Student: The target is a phosphopantetheine attachment site protein from Selenomonadaceae, possibly just one domain: MDSYKEKVKELIHDIEEYEDFEDDTDLLQKGIMKSLCFMYVVTELEHEYGFTFPEDELDIKNFDTVEHIAKLVKSLVDSK

The starting binder is an antibody Fv: VH: EVQLQQSGPELVKPGASVKMSCKASGYTFTSYVMHWVKQKPGQGLEWIGYINPYNGDTKYNEKFKGKATLTSDKSSSTAYMELSSLTSEDSAVYYCARLGIKNYWGQGTLVTVSA VL: DIVMTQSPATLSVTPGDRVSLSCRASQSIDLLLHWYRQKSHESPRLLIKYASRLESGIPSRFSGSGSGSDFTLSINSVEPEDVGVYYCQNYLITNITFGSGTKLEIK

This is the structural model for those sequences.
């Protein structure tokens, strides 16, 4: 779980390099998780872990916190 | 330092199979997928597929289904590719690579199929 | 499959020239386009991610542009070490494909 959180934070900082946030910070309300950041995070997670997000998981509301994103990634990697 | 060390060159006969390796070091092997890419002499790059070493999931380019088989061994941090029913069209350099955020390539394995 | 078409196949230049390499995708891939350079007897090296984002350690004379289906890699002043083959890559995880390549050589 911590490795997934660290990856998610790294990806967000690739786009929003000066933003500070915690694992439970609401990235949508703070304006950090916008269209470009969302596209980048989705794409790089798919490449890093070798999955595709199901269409019903590709909702920006699911990308509201580092913790929620990491849990979603872990569940997708764990499912076989 | 991330390294992808591939096995040495192979000289094989038509119809045979060959299995090559890609040993990873400098990162957590199970945390990232491993891609494989073909390059025929003097030609471009062709994506073969990837394997996720964490769970064993694979994805293949349709052109390579039935030709290539991707496996991995967590305990040795090594990814493998086996090519079956070899023909002269399979003579190429084969790369393993991490193609995500950070991009790392092995040095390539030359496979020569000769009667 | 999404076909990546590169032009020209070969580009012969003099050091200091400004050059542009074209890559076209058979379908829109948005910004999911990477550029690599492969020098003789070496593995490919990533130059540009997401059409225009320069990879760390790549000289600023390299730049990329485009979106959708038409992409360009530019070198504003070619240096001798830029010799090699340049590949564009469709970065969609469901359909990774490479272009046919553009060979850059010095006259």

Where do they meet?

Tutor: Mainly on a helical surface bearing Y40, T43, E44, H47, E48 and Y49, extending to G50, V77 and K80. Target residues have no prefix; H: and L: mark the binder's heavy and light chains, each numbered sequentially. Every structure and outcome here is computed, with nothing measured in a lab.

Student: The first variant combines H:F29S, H:G100A, H:I101N and L:I93Q. H:F29 makes no stable contact, H:G100 grazes E44 and H47, H:I101 lies against L11, E44 and E48, and L:I93 against E46 and H47. What would you anticipate?

Tutor: A predicted improvement, making this the current lead. In CDR-H3, H:A100 packs against H47 and E48, while H:N101 hydrogen-bonds to D14 and Y40 and keeps the backbone bond to E44. L:Q93 only brushes H47. An amide plausibly suits these polar surroundings, but the four substitutions share the credit.

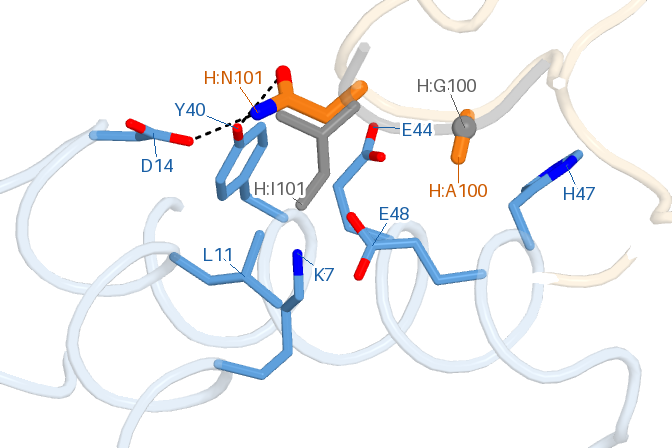
H:I101N and H:G100A near D14, Y40, E44, H47 and E48, with old side chains gray, new ones orange and target residues blue. Throughout, dashed lines are the polar contacts of just the one model drawn; the text follows the consensus of the predictions, so the two can differ.

Student: L:Y50, in CDR-L2, rests on Y40 and hydrogen-bonds to E44. Is L:Y50V a gain or a loss?

Tutor: A large predicted loss. Valine touches I15 and Y40 but cannot bond to E44, which probably matters.

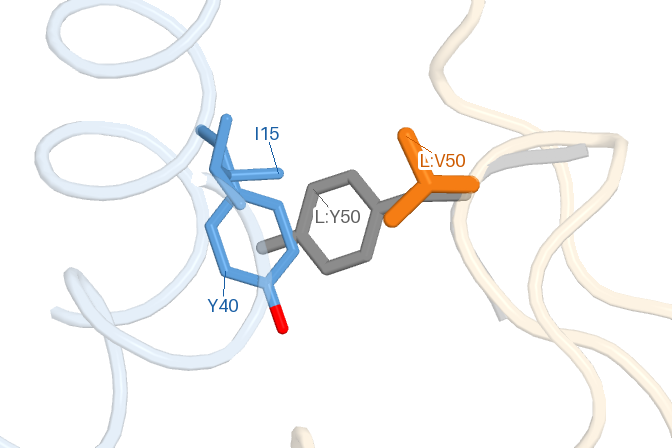
L:Y50V near I15 and Y40, with the old binder overlaid on the new pose.

Student: What happens with H:N55D, H:A100G, H:N101I and L:T94K? H:N55 bonds to V77 and K80, H:A100 and H:N101 hold the contacts just described, and L:T94 touches E46 and H47.

Tutor: Predicted binding gets much weaker. No reliable pose emerges, so the cause stays unclear.

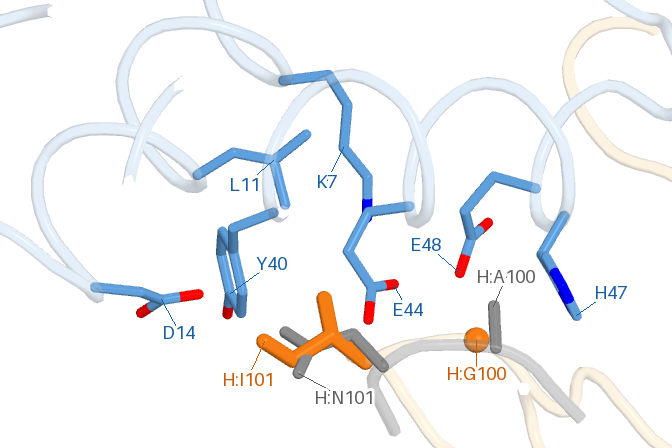
H:N101I and H:A100G near D14, Y40, E44, H47 and E48.

Student: How does H:N55D alone fare, changing the CDR-H2 residue that bonds to V77's backbone and K80?

Tutor: Worse, by prediction. Aspartate merely grazes K80, and neighbouring H:Y54 loses its bond to D78. A backbone carbonyl needs a hydrogen-bond donor, which likely explains the preference for asparagine.

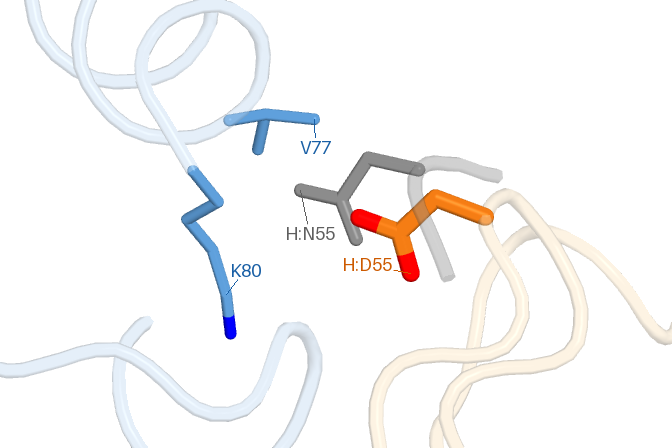
H:N55D near V77 and K80.

Student: H:A100 nestles against H47 and E48. What would you expect from H:A100H?

Tutor: A predicted decline. Histidine bonds to E48, and H:R98 gains a salt bridge there, but the H47 contact goes. The ring may be too bulky for this spot.

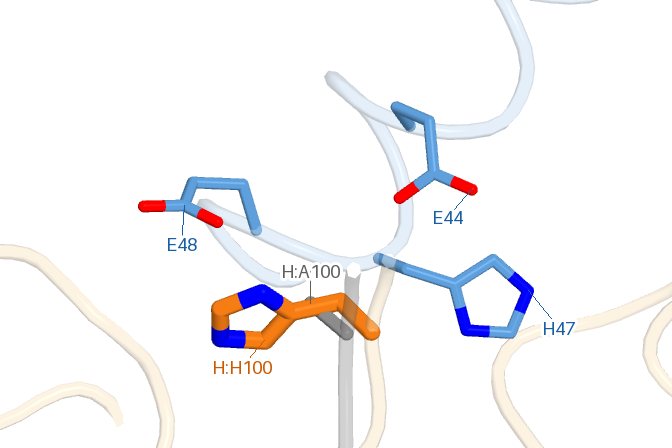
H:A100H near E44, H47 and E48.

Student: Neither L:L31 nor L:E55 consistently touches the target. Is L:L31F with L:E55A a gain or a loss?

Tutor: A large predicted gain, and it becomes the current lead. Neither new residue makes a stable contact, but H:S31 now meets Y4 and Y49, while H:N101 lets go of Y40. Removing a negative charge might help against this acidic target; the contacts don't settle it.

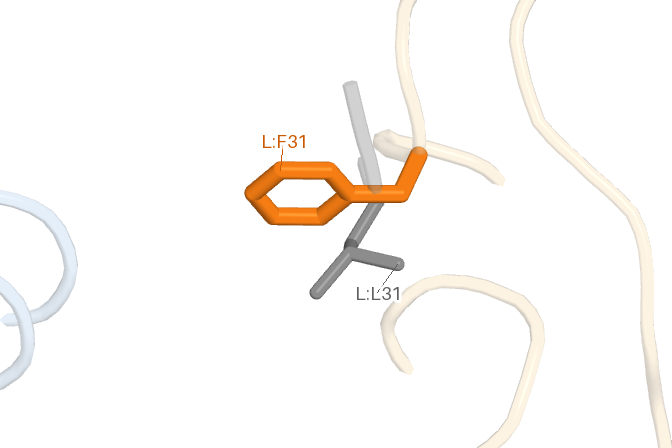
L:L31F, with no target residue close enough to draw.

Student: H:N101 now bonds to K7, E10 and D14 and touches L11 and E44; L:D30 has no regular partner. What happens with H:N101I plus L:D30F?

Tutor: Modelled binding gets weaker. Isoleucine keeps only the E44 contacts, and L:F30 finds no partner. Losing the amide's bonds is the likely cause, though it isn't isolated.

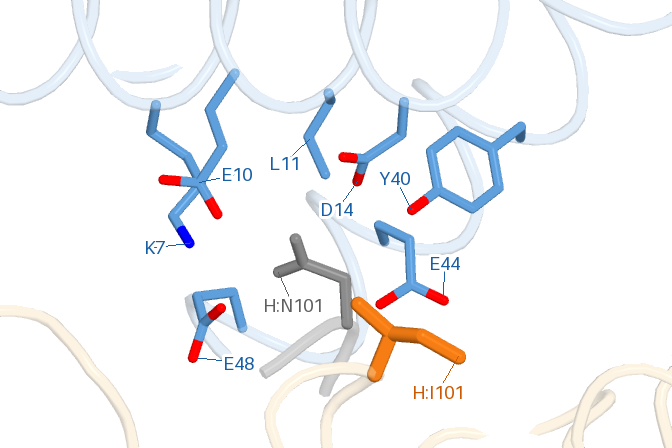
H:N101I near K7, E10, L11, D14 and E44.

Student: H:P53, in CDR-H2, has no lasting target contact. How does H:P53T fare?

Tutor: Better in the prediction, so it is carried forward. Threonine makes no stable contact either, but H:N55 now packs against V77, while H:Y32 leaves E48 and H:Y54 loses its D78 bond. Replacing rigid proline may let the loop settle differently.

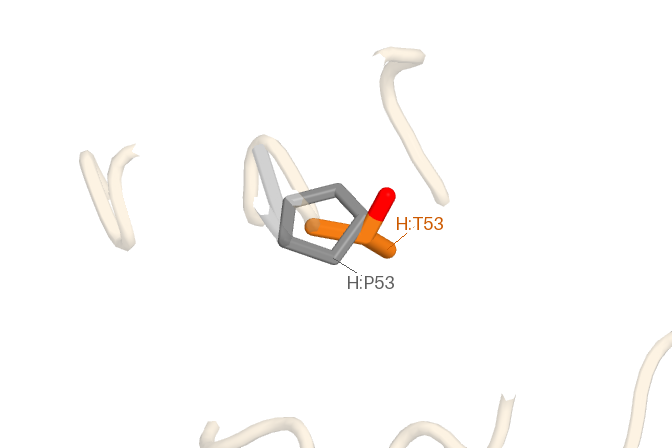
H:P53T, with no target residue within drawing range.

Student: H:V33, in CDR-H1, bonds backbone to backbone with E48 and touches E48 and Y49; H:Y54 rests on V77. What do you anticipate for H:V33Y with H:Y54D?

Tutor: A steep predicted decline, with no dependable pose. Tyrosine could crowd the backbone pairing, and aspartate is a poor match for hydrophobic V77; either might be responsible.

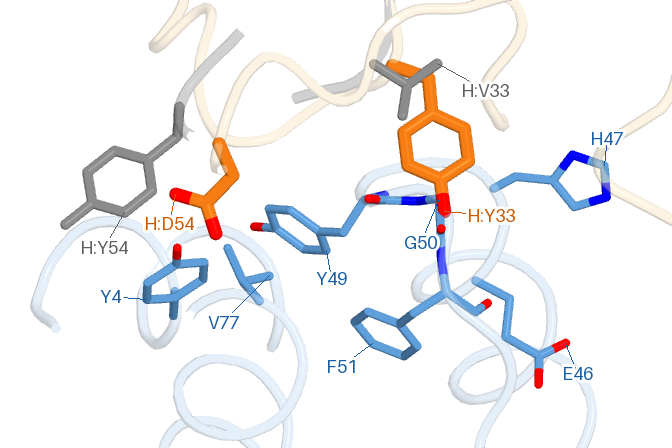
H:V33Y and H:Y54D near Y49, G50 and V77, overlaid on the earlier design's pose.

Student: L:Y50 meets Y40, L:Y91 in CDR-L3 covers T43, E44 and H47, and both hydrogen-bond to E44. Is L:Y50W with L:Y91F a gain or a loss?

Tutor: A predicted loss. Tryptophan still bonds to E44 and adds T43. Phenylalanine keeps the packing but lacks the hydroxyl for E44, which makes it the likelier cause, though both changed together.

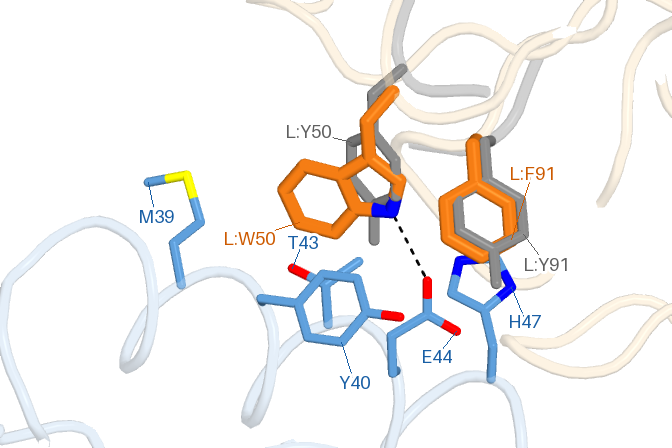
L:Y91F and L:Y50W near Y40, T43, E44 and H47.

Student: What happens with H:V33Y plus L:Y91D, replacing the valine at E48 and Y49 and the tyrosine at T43, E44 and H47?

Tutor: Predicted binding falls sharply, and the pose is uncertain. Aspartate would remove a ring and put negative charge beside E44. H:V33Y is suspect again, but never appears alone.

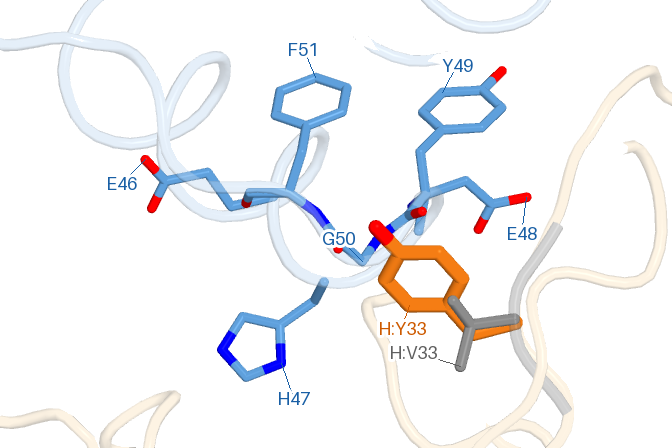
H:V33Y near H47, E48 and Y49, overlaid on the earlier design's pose.

Student: H:S29 just brushes S3. How does reverting it, H:S29F, fare?

Tutor: Far worse, as modelled. Phenylalanine makes no stable contact, and H:S31 loses both Y4 and Y49. The large ring probably shifts CDR-H1.

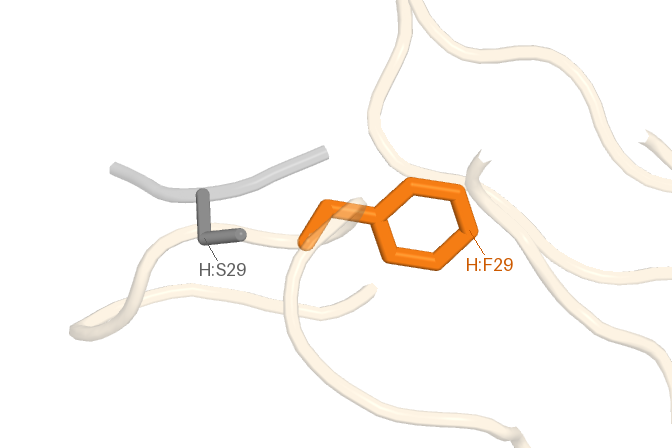
H:S29F, with the old binder overlaid on the new pose and no target residue close enough to draw.

Student: H:Y50 sits against G50 and bonds to its backbone; H:K102 skims K7 and E10. What would you expect from H:Y50H with H:K102E?

Tutor: Essentially no predicted change, so the current lead stays. Histidine hardly reaches G50, while glutamate forms a salt bridge with K7 but sits near like-charged E10. These effects may cancel.

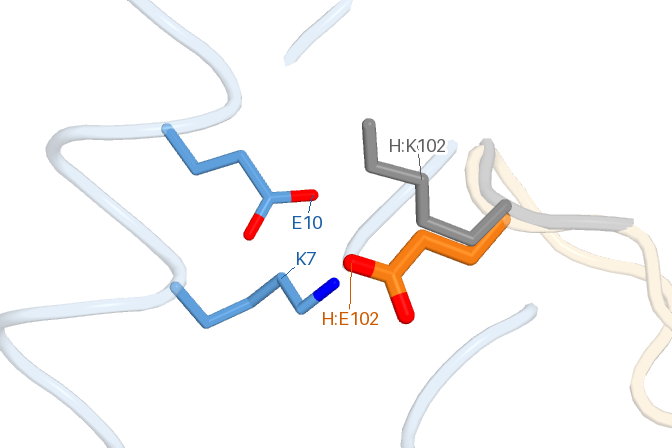
H:K102E near K7 and E10.

Student: H:R98 forms a salt bridge with E48, close to like-charged K7, and H:L99 grazes H47. Is H:R98H with H:L99H a gain or a loss?

Tutor: A heavy predicted loss. H:H98 offers E48 only a hydrogen bond, H:H99 has no stable contact, and H:S31 loses its bond to Y4. The missing charge pair may matter, as may a reshaped CDR-H3.

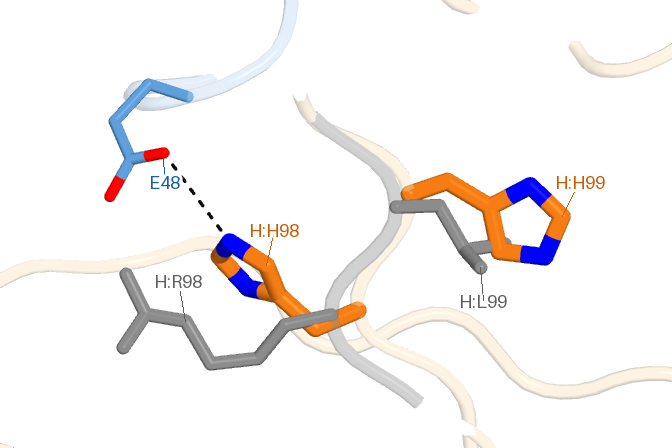
H:R98H and H:L99H near E48.

Student: What happens if H:S29, lightly touching S3, takes the substitution H:S29D?

Tutor: Predicted binding is roughly unchanged, and serine stays. Aspartate is tolerated despite nearby E48, suggesting that size matters more than charge here.

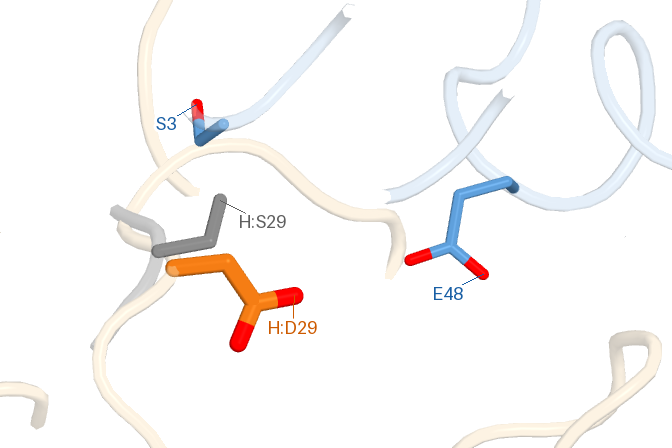
H:S29D near S3 and E48.

Student: L:Q93 makes glancing contact with H47. How does L:Q93H fare?

Tutor: About equally in the prediction, so glutamine stays. Histidine touches H47 just as lightly, so the position seems peripheral.

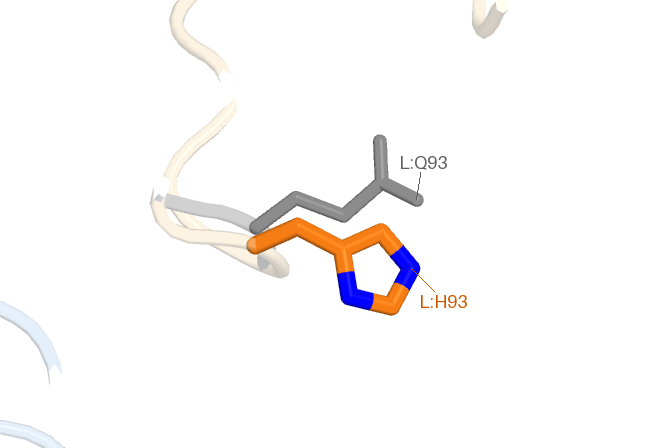
L:Q93H, with no target residue near enough to show.

Student: H:N52 hydrogen-bonds to Y49's backbone. What do you anticipate for H:N52G?

Tutor: A predicted decline. Glycine loses that bond, and packing slips between H:V33 and E48 and between H:N55 and both V77 and K80. The asparagine probably steadies CDR-H2.

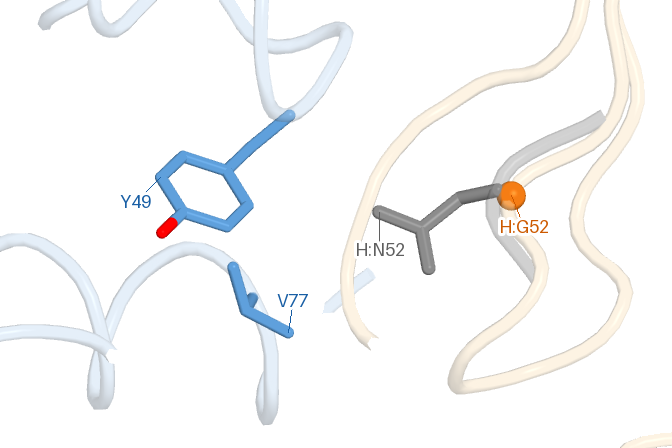
H:N52G near Y49 and V77.

Student: Which design is best overall?

Tutor: The one carrying H:F29S, H:P53T, H:G100A, H:I101N, L:L31F, L:E55A and L:I93Q. It is predicted to bind far better than the start, with a confidently modelled interface: VH: EVQLQQSGPELVKPGASVKMSCKASGYTSTSYVMHWVKQKPGQGLEWIGYINTYNGDTKYNEKFKGKATLTSDKSSSTAYMELSSLTSEDSAVYYCARLANKNYWGQGTLVTVSA VL: DIVMTQSPATLSVTPGDRVSLSCRASQSIDFLLHWYRQKSHESPRLLIKYASRLASGIPSRFSGSGSGSDFTLSINSVEPEDVGVYYCQNYLQTNITFGSGTKLEIK

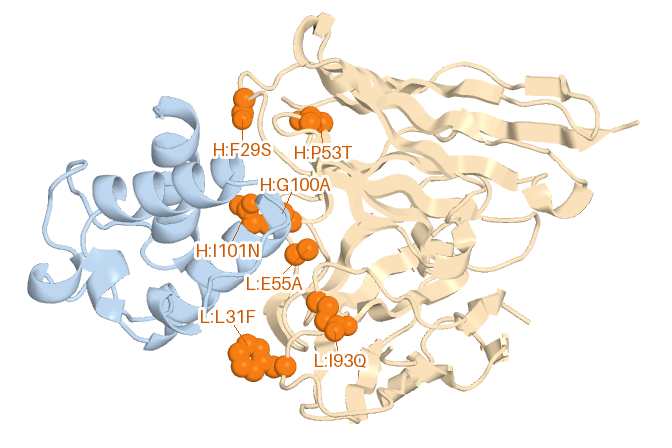
The final complex, with the target pale blue, the binder pale orange and side chains that differ from the start as orange spheres.

Student: So what does this target want?

Tutor: The predictions favor aromatic hydrogen-bond donors around E44, supplied by L:Y50 and L:Y91. Along the Y49 and V77 backbone they favor asparagines at H:52 and H:55. Around H47 and E48, the best design uses small H:A100, compact H:V33 and positive H:R98, with polar H:N101 facing K7, E10 and D14. Support for H:V33, H:R98, H:N101 and L:Y91 comes only from combined substitutions.

Away from the main contacts, they favor a small polar residue at H:29, threonine over proline at H:53, and L:F31 together with L:A55. They argue against bulky rings at H:29 and H:100, aspartate at H:55, and stripping the hydrogen-bonding side chain from H:52 or L:50.